# Side-chain replacements at the interface of an antibody Fv with RelE

## The starting interface

The starting design is an antibody Fv that sits across loops and short helices of the mRNA interferase RelE from Acetobacter. All structures and outcomes described here are computational predictions, untested by experiment.

Target sequence: MTSKNEYGIEFSVSAKKEWDKLSGDIKKQFKKKLEKLRFDPYAAPRLRGDLHGLFKVKLRSSGFRMIYQVIDDEIVILILGVGKRNNDDIYTSMKTRI

Starting design: VH: EVQLQESGAELMKPGASVKISCKATGYVFDYQIFEWIKQRPGHSLEWIGEIIASDGKAYYNEKVKGKVTFTADASSNTAYMQLSSLTSEDSAVYYCARYLDDDTYWGQGTTLTVSS VL: DIELTQSPATLSVTPGDSVSLSCRASQSVHRALHWYQQKSHESPRLLIKYASESSSGIPSRFSGSGSGTDFTLSINSVETEDFGVYFCQQIVTLAATFGGGTKLDIK

Predicted complex (target, then binder):
């Protein structure tokens, strides 16, 4: 049996505001994904280009995305943004937050 | 369905320059990044670099040492790779590729032959 | 740079055999490893993403496993259309390096 660290979940100020606007159903879907990722935060898809080193979680049916950073020194998943994929808005906003 | 169409095969002399294009069609774009990959005959795939089409920012494999220059035209969804000072070591198939929703889409490859 | 070592270099099999192809990374890539198939005169095709997730339209006989530094692509009951070269790729670093490939040949 392999023991793994359980990462904490933290939100940036911008991501918290976006999170608070989500419906309860969308929050529930993200929470399910985060419960698995806390034990394996590197299991999600990675971003490229300017956003290299960040990770993406998507909710397939709704089109919502969550972008996060892994901070190993603090054993934390830092959520940098949450939003729907419309005209690249979430990815464009991430460029200004990194 | 995303499709990447590269320009046609090139036969070039040593010392020349060549520009290979990659046009994307059939796609709703997220974050527009074009990847470039080289494959010499009988060899593995070699990542050359990438370009962000919307602002022209490019990232290169250090091993290409000024051999390669990327440009892009976001309005036409087209990326370009220019190779300069061609030698026989540049003879290869050059692929463009894109990541989309965790999938990778590949062009058909452009065969470059450099011979005197 | 992260080096990827694939073994064996060539694997000769009869259709119907089951095979395993190895990819070993010089340092942990976690689960950020893709597998590609390349048939003669064709572009690479993504088979397995993130170590174990099948790409769209890939036959179920292909599966991937592993994390960290040791990865395996398994092909259950090889079919004639499966012959070609298989590459692994890591995407942890900006320079997304490939392994040297394993050629799957008909015996």
């Amino acid at each position: 049996m392999t023991s793994k660290n359980e990462y904490g979940i933290e939100f940036s100020v911008s991501a918290k505001k976006e999170w608070d606007k989500l419906s309860g159903d969308i929050k529930k879907q993200f929470k399910k994904k985060l419960e698995k990722l806390r034990f394996d935060p590197y299991a999600a898809p990675r971003l490229r280009g300017d956003l290299h080193g960040l990770f993406k979680v998507k909710l397939r049916s709704s089109g919502f995305r969550m972008i996060y950073q892994v901070i190993d020194d603090e054993i934390v998943i830092l959520i940098l943004g949450v939003g729907k994929r419309n005209n690249d808005d979430i990815y464009t906003s991430m460029k200004t937050r990194i | 369905e995303v499709q990447l169409q590269e320009s046609g095969a090139e036969l070039m002399k040593p010392g020349a320059s060549v520009k290979i294009s990659c046009k994307a069609t059939g796609y709703v774009f997220d974050y527009q990044i074009f990847e470039w990959i080289k494959q010499r005959p009988g060899h593995s795939l070699e990542w050359i670099g990438e370009i962000i089409a919307s602002d022209g920012k490019a990232y290169y494999n250090e091993k290409v040492k000024g051999k390669v220059t990327f440009t892009a035209d976001a309005s036409s969804n087209t990326a370009y790779m220019q190779l300069s000072s061609l030698t026989s070591e540049d003879s290869a198939v050059y692929y463009c590729a894109r990541y989309l929703d965790d999938d990778t889409y590949w062009g058909q490859g452009t065969t470059l032959t450099v011979s005197s | 740079d992260i080096e990827l070592t694939q073994s064996p270099a060539t694997l000769s099999v009869t259709p119907g055999d089951s095979v395993s192809l190895s990819c070993r990374a010089s340092q942990s890539v976690h689960r950020a490893l893709h597998w590609y198939q390349q048939k003669s005169h064709e572009s690479p095709r993504l088979l397995i993403k993130y170590a174990s997730e099948s790409s769209s339209g890939i036959p179920s006989r292909f599966s991937g496993s592993g994390s960290g530094t040791d990865f395996t692509l398994s092909i259950n009951s090889v079919e004639t259309e499966d012959f070609g070269v298989y590459f692994c790729q890591q995407i942890v670093t900006l320079a997304a390096t490939f392994g040297g490939g394993t050629k799957l040949d008909i015996k």

Binder residues carry the prefix H: (heavy chain) or L: (light chain), and target residues have none. Numbering runs sequentially along each chain and follows no antibody scheme.

At the centre, Arg48 lies against H:Ile33 and H:Tyr99 and forms salt bridges with H:Glu35 and H:Glu50. H:Tyr31 rests against Leu51, Tyr91 and Lys95, CDR-H2 covers Gly49 and Asp50, and H:Asp101 pairs with Arg65 and Arg85. The light chain follows the stretch from Tyr42 to His52. Each trial modifies the best design so far, called the parent, and is compared with it.

## The heavy-chain loops and CDR-L2

Trial 1 combines H:D30K with H:L100Y, and predicted affinity increases. Position H:30 gives up its salt bridge to Arg65 and its backbone hydrogen bond to Asp88, leaving a lysine that only grazes Thr92. Where the leucine had no stable contact, H:Tyr100 lies against Arg85 and Tyr91 and hydrogen-bonds to Asp89 and the Arg85 backbone. H:Asp101 also engages Tyr91. The tyrosine's ring and hydroxyl plausibly suit this polar surface, although neither replacement is tested alone. Both are carried forward.

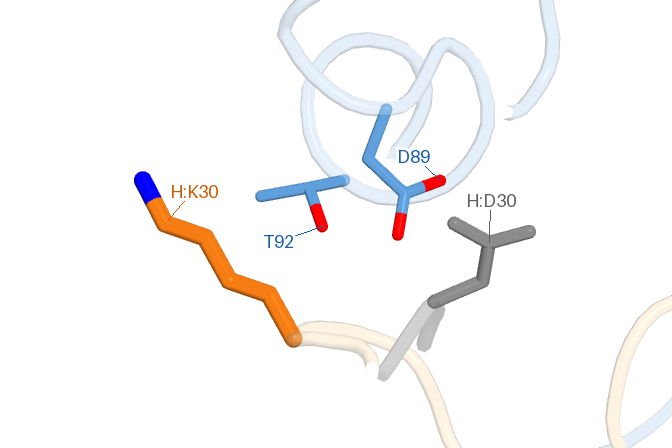
H:D30K near Asp89 and Thr92, with the old binder laid onto the new pose, the old side chain gray, the new one orange and target residues blue. Only one of the repeated predictions is pictured each time, with dashes for its possible hydrogen bonds; the text follows the consensus of the predictions, so the two can differ.

In trial 2, H:I33L with L:Y50R scores far below the parent. The leucine keeps contact with Arg48 and adds Gly49, but nearby H:Tyr31 loses Leu51 and a hydrogen bond to Asp50. L:Arg50 still touches Pro45 but lacks the tyrosine's bond to the Arg46 backbone. Disturbed CDR-H1 packing and added positive charge beside a basic loop could both contribute.

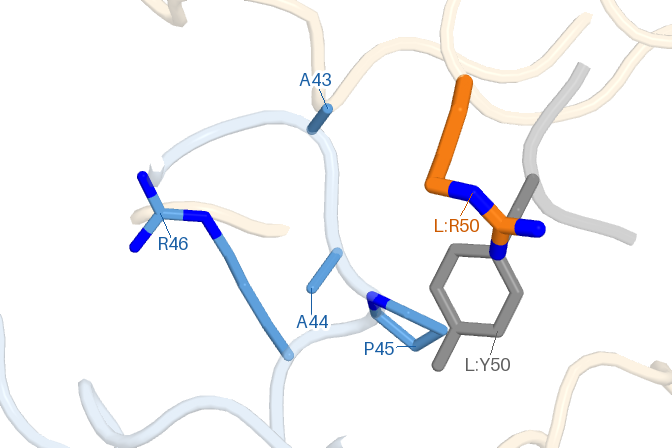
L:Y50R beside Ala43, Ala44, Pro45 and Arg46.

Trial 3 introduces H:Y31F and L:Y50F, with a large predicted loss. The variant cannot be placed reliably on the target. In the parent, H:Tyr31 hydrogen-bonds to Asp50 and the backbones of Arg48 and Asp50, and L:Tyr50 to the Arg46 backbone. Phenylalanine keeps each ring and removes only the hydroxyl, so at least one hydroxyl appears important.

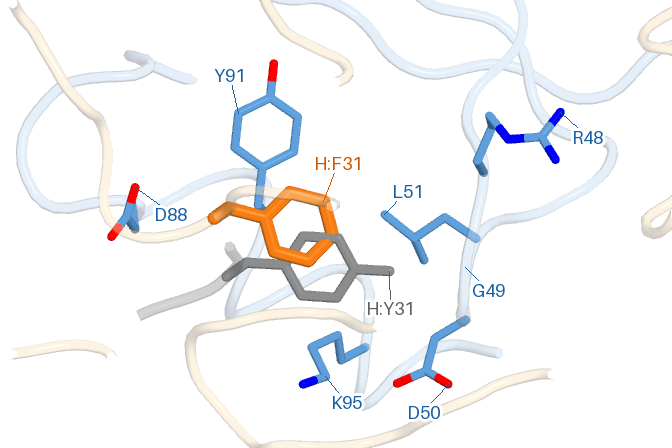
H:Y31F among Arg48, Asp50, Leu51, Tyr91 and Lys95.

With H:I52F and H:D55N in trial 4, predicted affinity decreases sharply, and no dependable binding mode emerges. The parent's isoleucine lies on Gly49 and Asp50, while its aspartate pairs with Lys95. A phenyl ring may be too bulky for this close approach to the loop, though the lost charge could also matter.

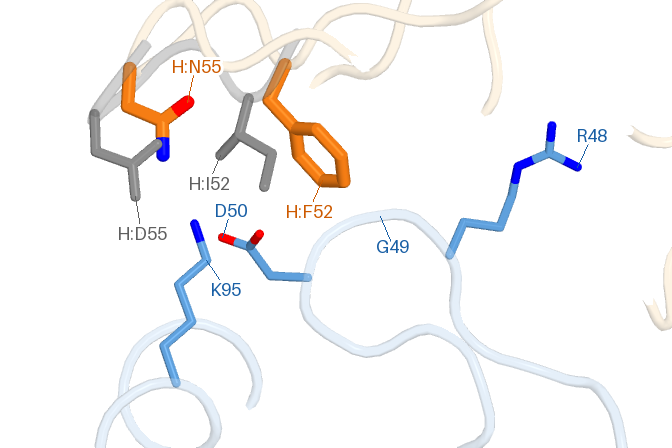
H:I52F and H:D55N near Gly49, Asp50 and Lys95.

Trial 5 places H:Y99L and H:D101P in CDR-H3 and scores far below the parent. The complex becomes too uncertain to assign contacts. The replacements remove the ring that supported Arg48 and the carboxylate that bridged Lys56, Arg65 and Arg85. Proline may additionally distort the loop.

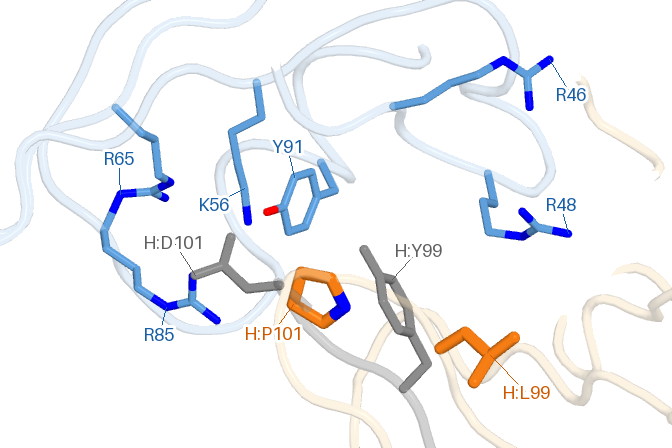
H:Y99L and H:D101P with Arg48, Lys56, Arg65 and Arg85.

H:Y31W and H:I33V, paired in trial 6, bring a large predicted loss. Tryptophan retains the contacts with Leu51, Tyr91 and Lys95 and a hydrogen bond to Asp50, but the tyrosine's bonds to the target backbone disappear. Valine still meets Arg48, while H:Tyr100 loses Asp89 and Tyr91. A larger ring may be a poor substitute for a well-placed hydroxyl, although the valine's share is unknown.

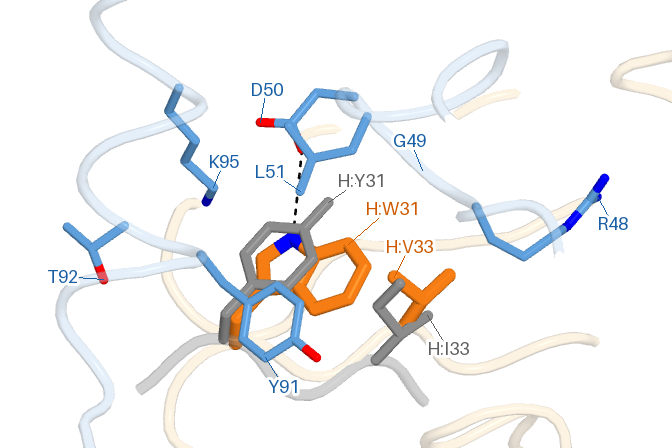
H:Y31W and H:I33V with Arg48, Asp50, Leu51, Tyr91 and Lys95.

In trial 7, H:Y100F accompanies H:D101S, and predicted affinity decreases steeply. Phenylalanine only brushes Arg85, without the tyrosine's hydrogen bonds. The neutral serine makes marginal contact with Lys56 and Arg85 and cannot replace the aspartate's salt bridges. New interactions elsewhere, including one between L:Arg31 and Asp40, apparently do not compensate for this loosening of CDR-H3.

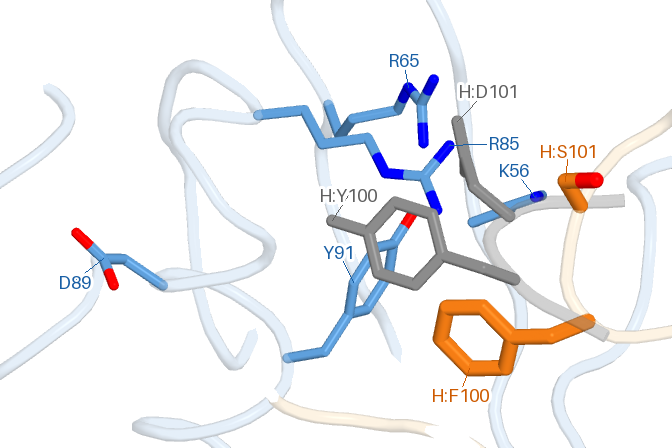
H:Y100F and H:D101S facing Lys56, Arg65, Arg85, Asp89 and Tyr91.

## Around Gly49 and Asp50

Trial 8 tests H:I52R with L:R31Y and scores far below the parent, leaving the Fv's placement unresolved. L:Arg31 had only a glancing contact with Ala43, whereas H:Ile52 sat directly on Gly49 and Asp50. Arginine might seem a natural partner for Asp50, but its length may crowd the loop. The light-chain tyrosine cannot be excluded as a cause.

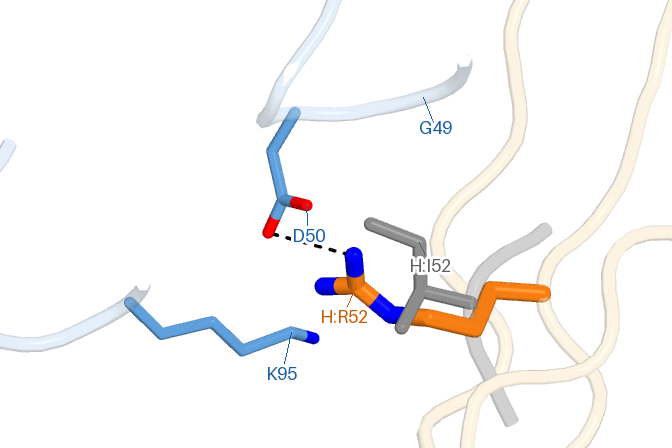
H:I52R near Gly49, Asp50 and Lys95.

For H:I52E with H:Y59V, in trial 9, the predicted loss is large. Both original side chains covered Gly49 and Asp50. The glutamate now only skims Lys95, the valine makes no persistent contact, and H:Tyr31 loses a hydrogen bond to Asp50. Uncovering this loop and bringing another acid near Asp50 are both likely costs.

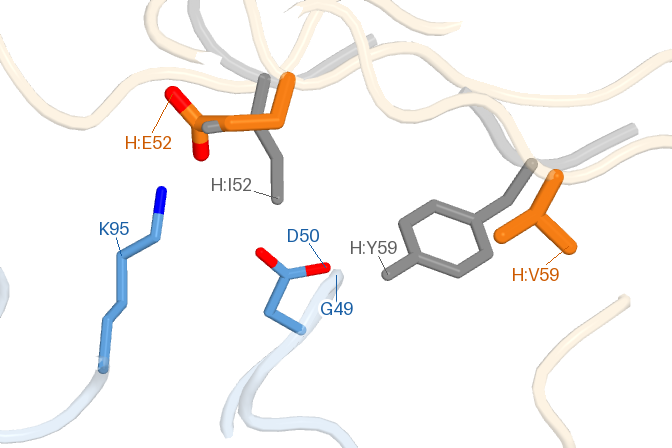
H:I52E and H:Y59V with Gly49, Asp50 and Lys95.

## The basic patch and its margins

Trial 10 combines H:K30T with H:D101E and scores below the parent. Threonine gains packing and a backbone hydrogen bond at Asp88. Glutamate keeps the salt bridges to Arg65 and Arg85 and exchanges Lys56 for Lys58, but loses Tyr91, as does H:Tyr100. Since the negative charge is preserved, the result suggests that side-chain length also matters at H:101.

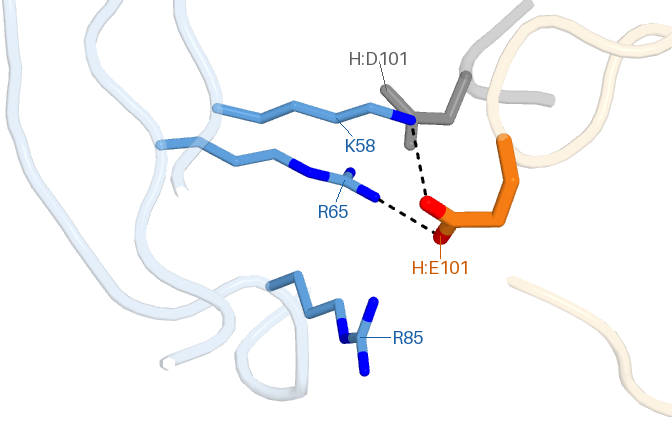
H:D101E with Lys58, Arg65 and Arg85, the old binder laid onto the new pose.

H:K30R and L:I91N, in trial 11, leave predicted affinity essentially unchanged. Both positions make only marginal contact before and after, H:30 near Thr92 and L:91 near Arg46 and Arg48, which may explain their tolerance. The parent is retained.

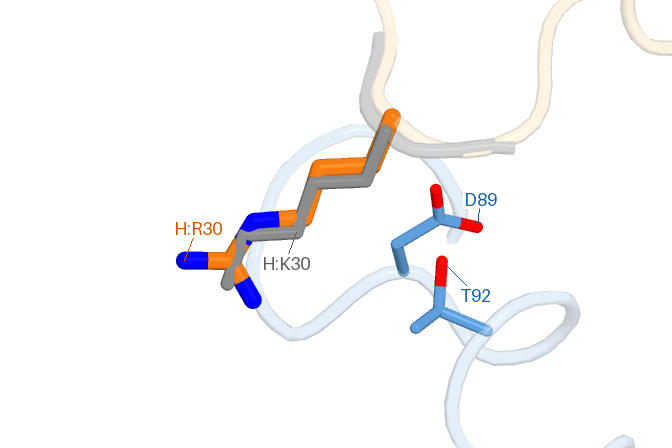
H:K30R beside Asp89 and Thr92.

Trial 12 introduces H:D101R and L:Y50W, and predicted affinity decreases greatly. No trustworthy pose remains. The charge reversal would set an arginine against Lys56, Arg65 and Arg85, probably turning attraction into repulsion. Tryptophan also adds bulk where the tyrosine met Pro45 and bonded to the Arg46 backbone.

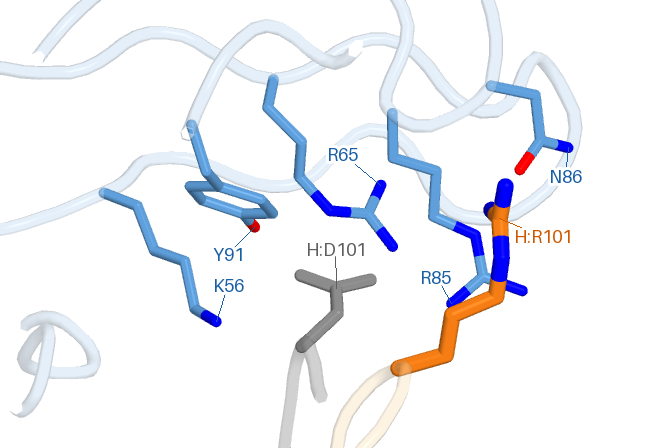
H:D101R with Lys56, Arg65, Arg85 and Tyr91, the variant laid onto the parent's pose.

## From Ala44 to His52 and the neighbouring surface

With H:D55M and H:D103E, trial 13 scores far below the parent, and its binding geometry is uncertain. Methionine removes both the salt bridge to Lys95 and a like-charge approach to Asp50, while H:Asp103 had no stable target contact. These contacts do not explain the size of the loss.

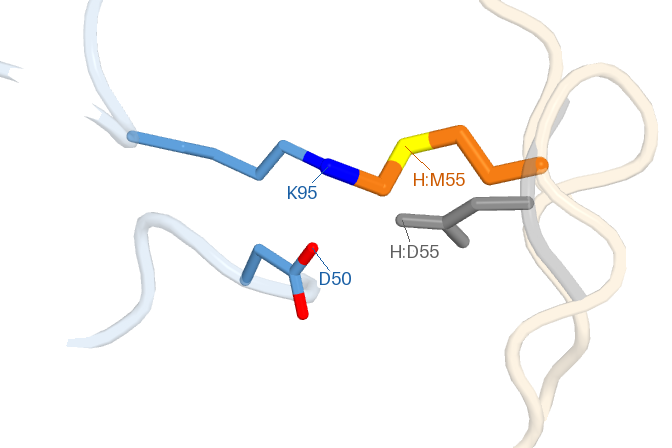
H:D55M near Asp50 and Lys95.

Trial 14 pairs H:I33T with L:V92P and gives a large predicted loss, with no well-defined complex. Threonine offers less nonpolar surface to Arg48 than isoleucine does. Proline constrains the CDR-L3 main chain just where it hydrogen-bonds to His52. Either change could unsettle the hold on this loop.

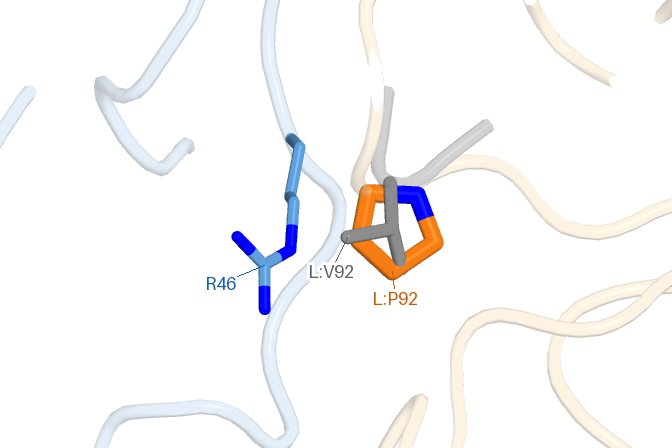
L:V92P beside Arg46.

In trial 15, H:I52V with H:D55N scores about level with the parent and is not kept. The shorter valine only lightly meets Gly49 and Asp50. Asparagine surrenders the Lys95 salt bridge but replaces the like-charge approach to Asp50 with a hydrogen bond, so the effects may cancel. Its tolerance here points to phenylalanine as the main difficulty in trial 4.

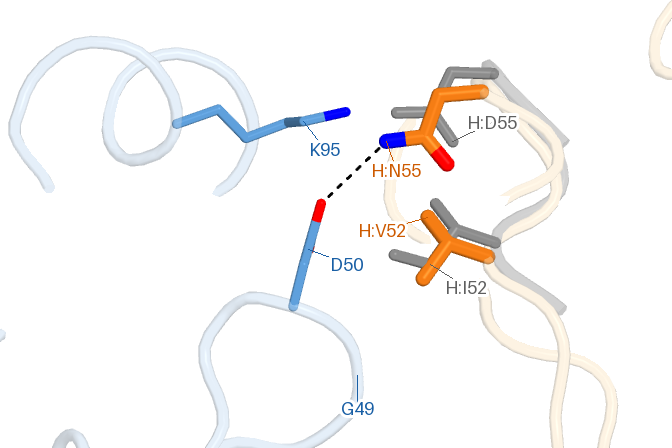
H:I52V and H:D55N with Gly49, Asp50 and Lys95.

Trial 16 makes the replacements H:F29Y and L:A32N, producing a predicted gain. H:Tyr29 settles against Asn86 and Asp88, where phenylalanine had no lasting contact, and adjacent H:Lys30 now engages Asp88 and forms a salt bridge with Asp89. Whereas alanine scarcely reached Arg46, L:Asn32 hydrogen-bonds to the backbones of Ala44 and Arg46. These additions seem to outweigh the hydrogen bonds lost by L:Tyr50 and L:Leu94, although the two contributions cannot be separated. This variant becomes the parent.

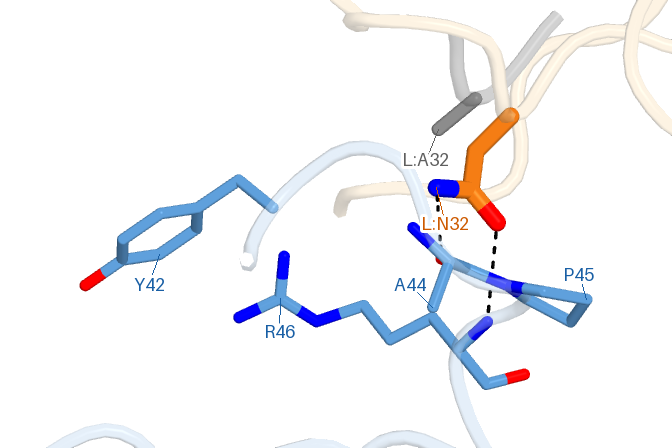
L:A32N with Tyr42, Ala44, Pro45 and Arg46.

With H:E50P and H:D103I in trial 17, predicted affinity decreases sharply. Proline touches Leu51 but lacks the glutamate's hydrogen bond to the Gly49 backbone, and isoleucine forfeits the salt bridge that H:Asp103 makes with Arg85 in this parent. The Fv shifts, and CDR-H1 loses contacts at Asn86 and Asp88. One or both acids may therefore help set its orientation.

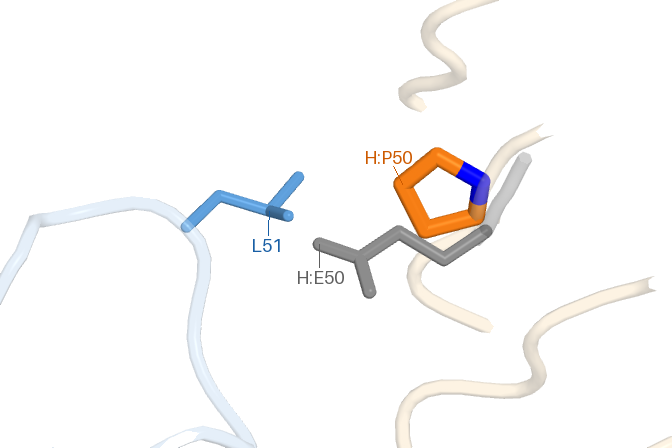
H:E50P beside Leu51, the old binder laid onto the new pose.

Trial 18 combines H:I52V with L:N32D and scores far below the parent. Aspartate gains a salt bridge to Arg46 but loses the asparagine's backbone hydrogen bonds. Valine withdraws from Asp50, and H:Lys30 releases Asp88 and Asp89. Because valine was tolerated in trial 15, albeit in a different background, the likelier cause is the aspartate, whose carboxylate cannot donate hydrogen bonds to backbone carbonyls.

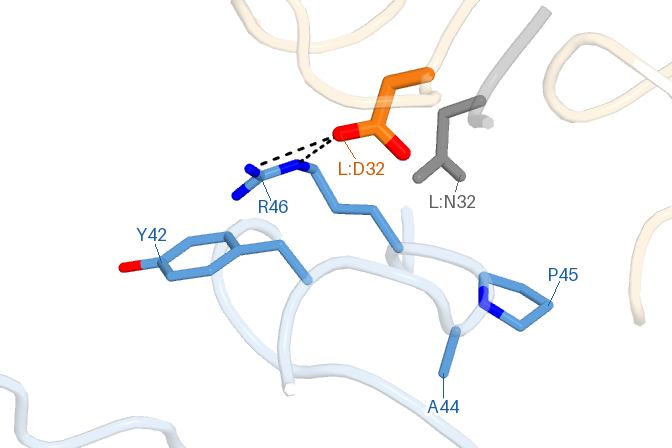
L:N32D with Tyr42, Ala44, Pro45 and Arg46.

## The interface as a whole

The best design is that of trial 16, which carries H:F29Y, H:D30K, H:L100Y and L:A32N. It scores far above the starting design, and its interface is predicted with confidence.

Final design: VH: EVQLQESGAELMKPGASVKISCKATGYVYKYQIFEWIKQRPGHSLEWIGEIIASDGKAYYNEKVKGKVTFTADASSNTAYMQLSSLTSEDSAVYYCARYYDDDTYWGQGTTLTVSS VL: DIELTQSPATLSVTPGDSVSLSCRASQSVHRNLHWYQQKSHESPRLLIKYASESSSGIPSRFSGSGSGTDFTLSINSVETEDFGVYFCQQIVTLAATFGGGTKLDIK

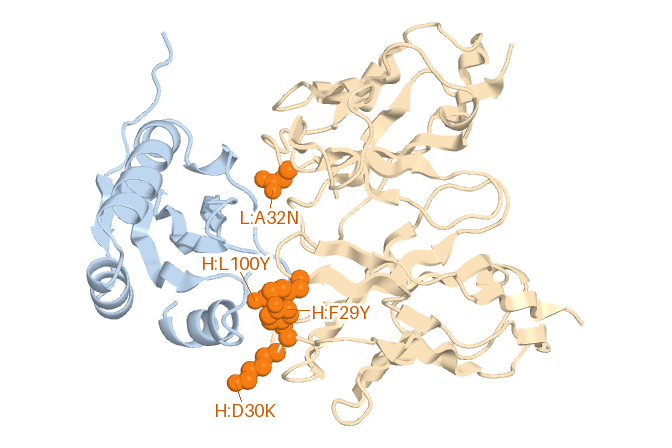
The final complex, with the target pale blue, the binder pale orange and the side chains that differ from the start as orange spheres.

Because replacements came in pairs, preferences at single positions remain inferences. On the central loop, the predictions favor tyrosine at H:31, which hydrogen-bonds to the target backbone while resting against Leu51, Tyr91 and Lys95. They favor keeping H:Ile33, H:Glu35 and H:Tyr99 around Arg48, and covering Gly49 and Asp50 with H:Glu50, H:Tyr59 and a compact aliphatic residue at H:52.

The patch formed by Lys56, Lys58, Arg65 and Arg85 is best matched by an acidic CDR-H3, especially aspartate at H:101. Tyrosines at H:29 and H:100 extend the modelled interface along Arg85 to Tyr91, while a neutral amide at L:32 and tyrosine at L:50 suit Ala44 to Arg46. Some latitude appears at H:30, H:55 and L:91.

The predictions argue against neutralizing, reversing or lengthening the acid at H:101, placing bulky or charged residues at H:52, stripping hydroxyls from the interface tyrosines, and introducing proline at contact positions.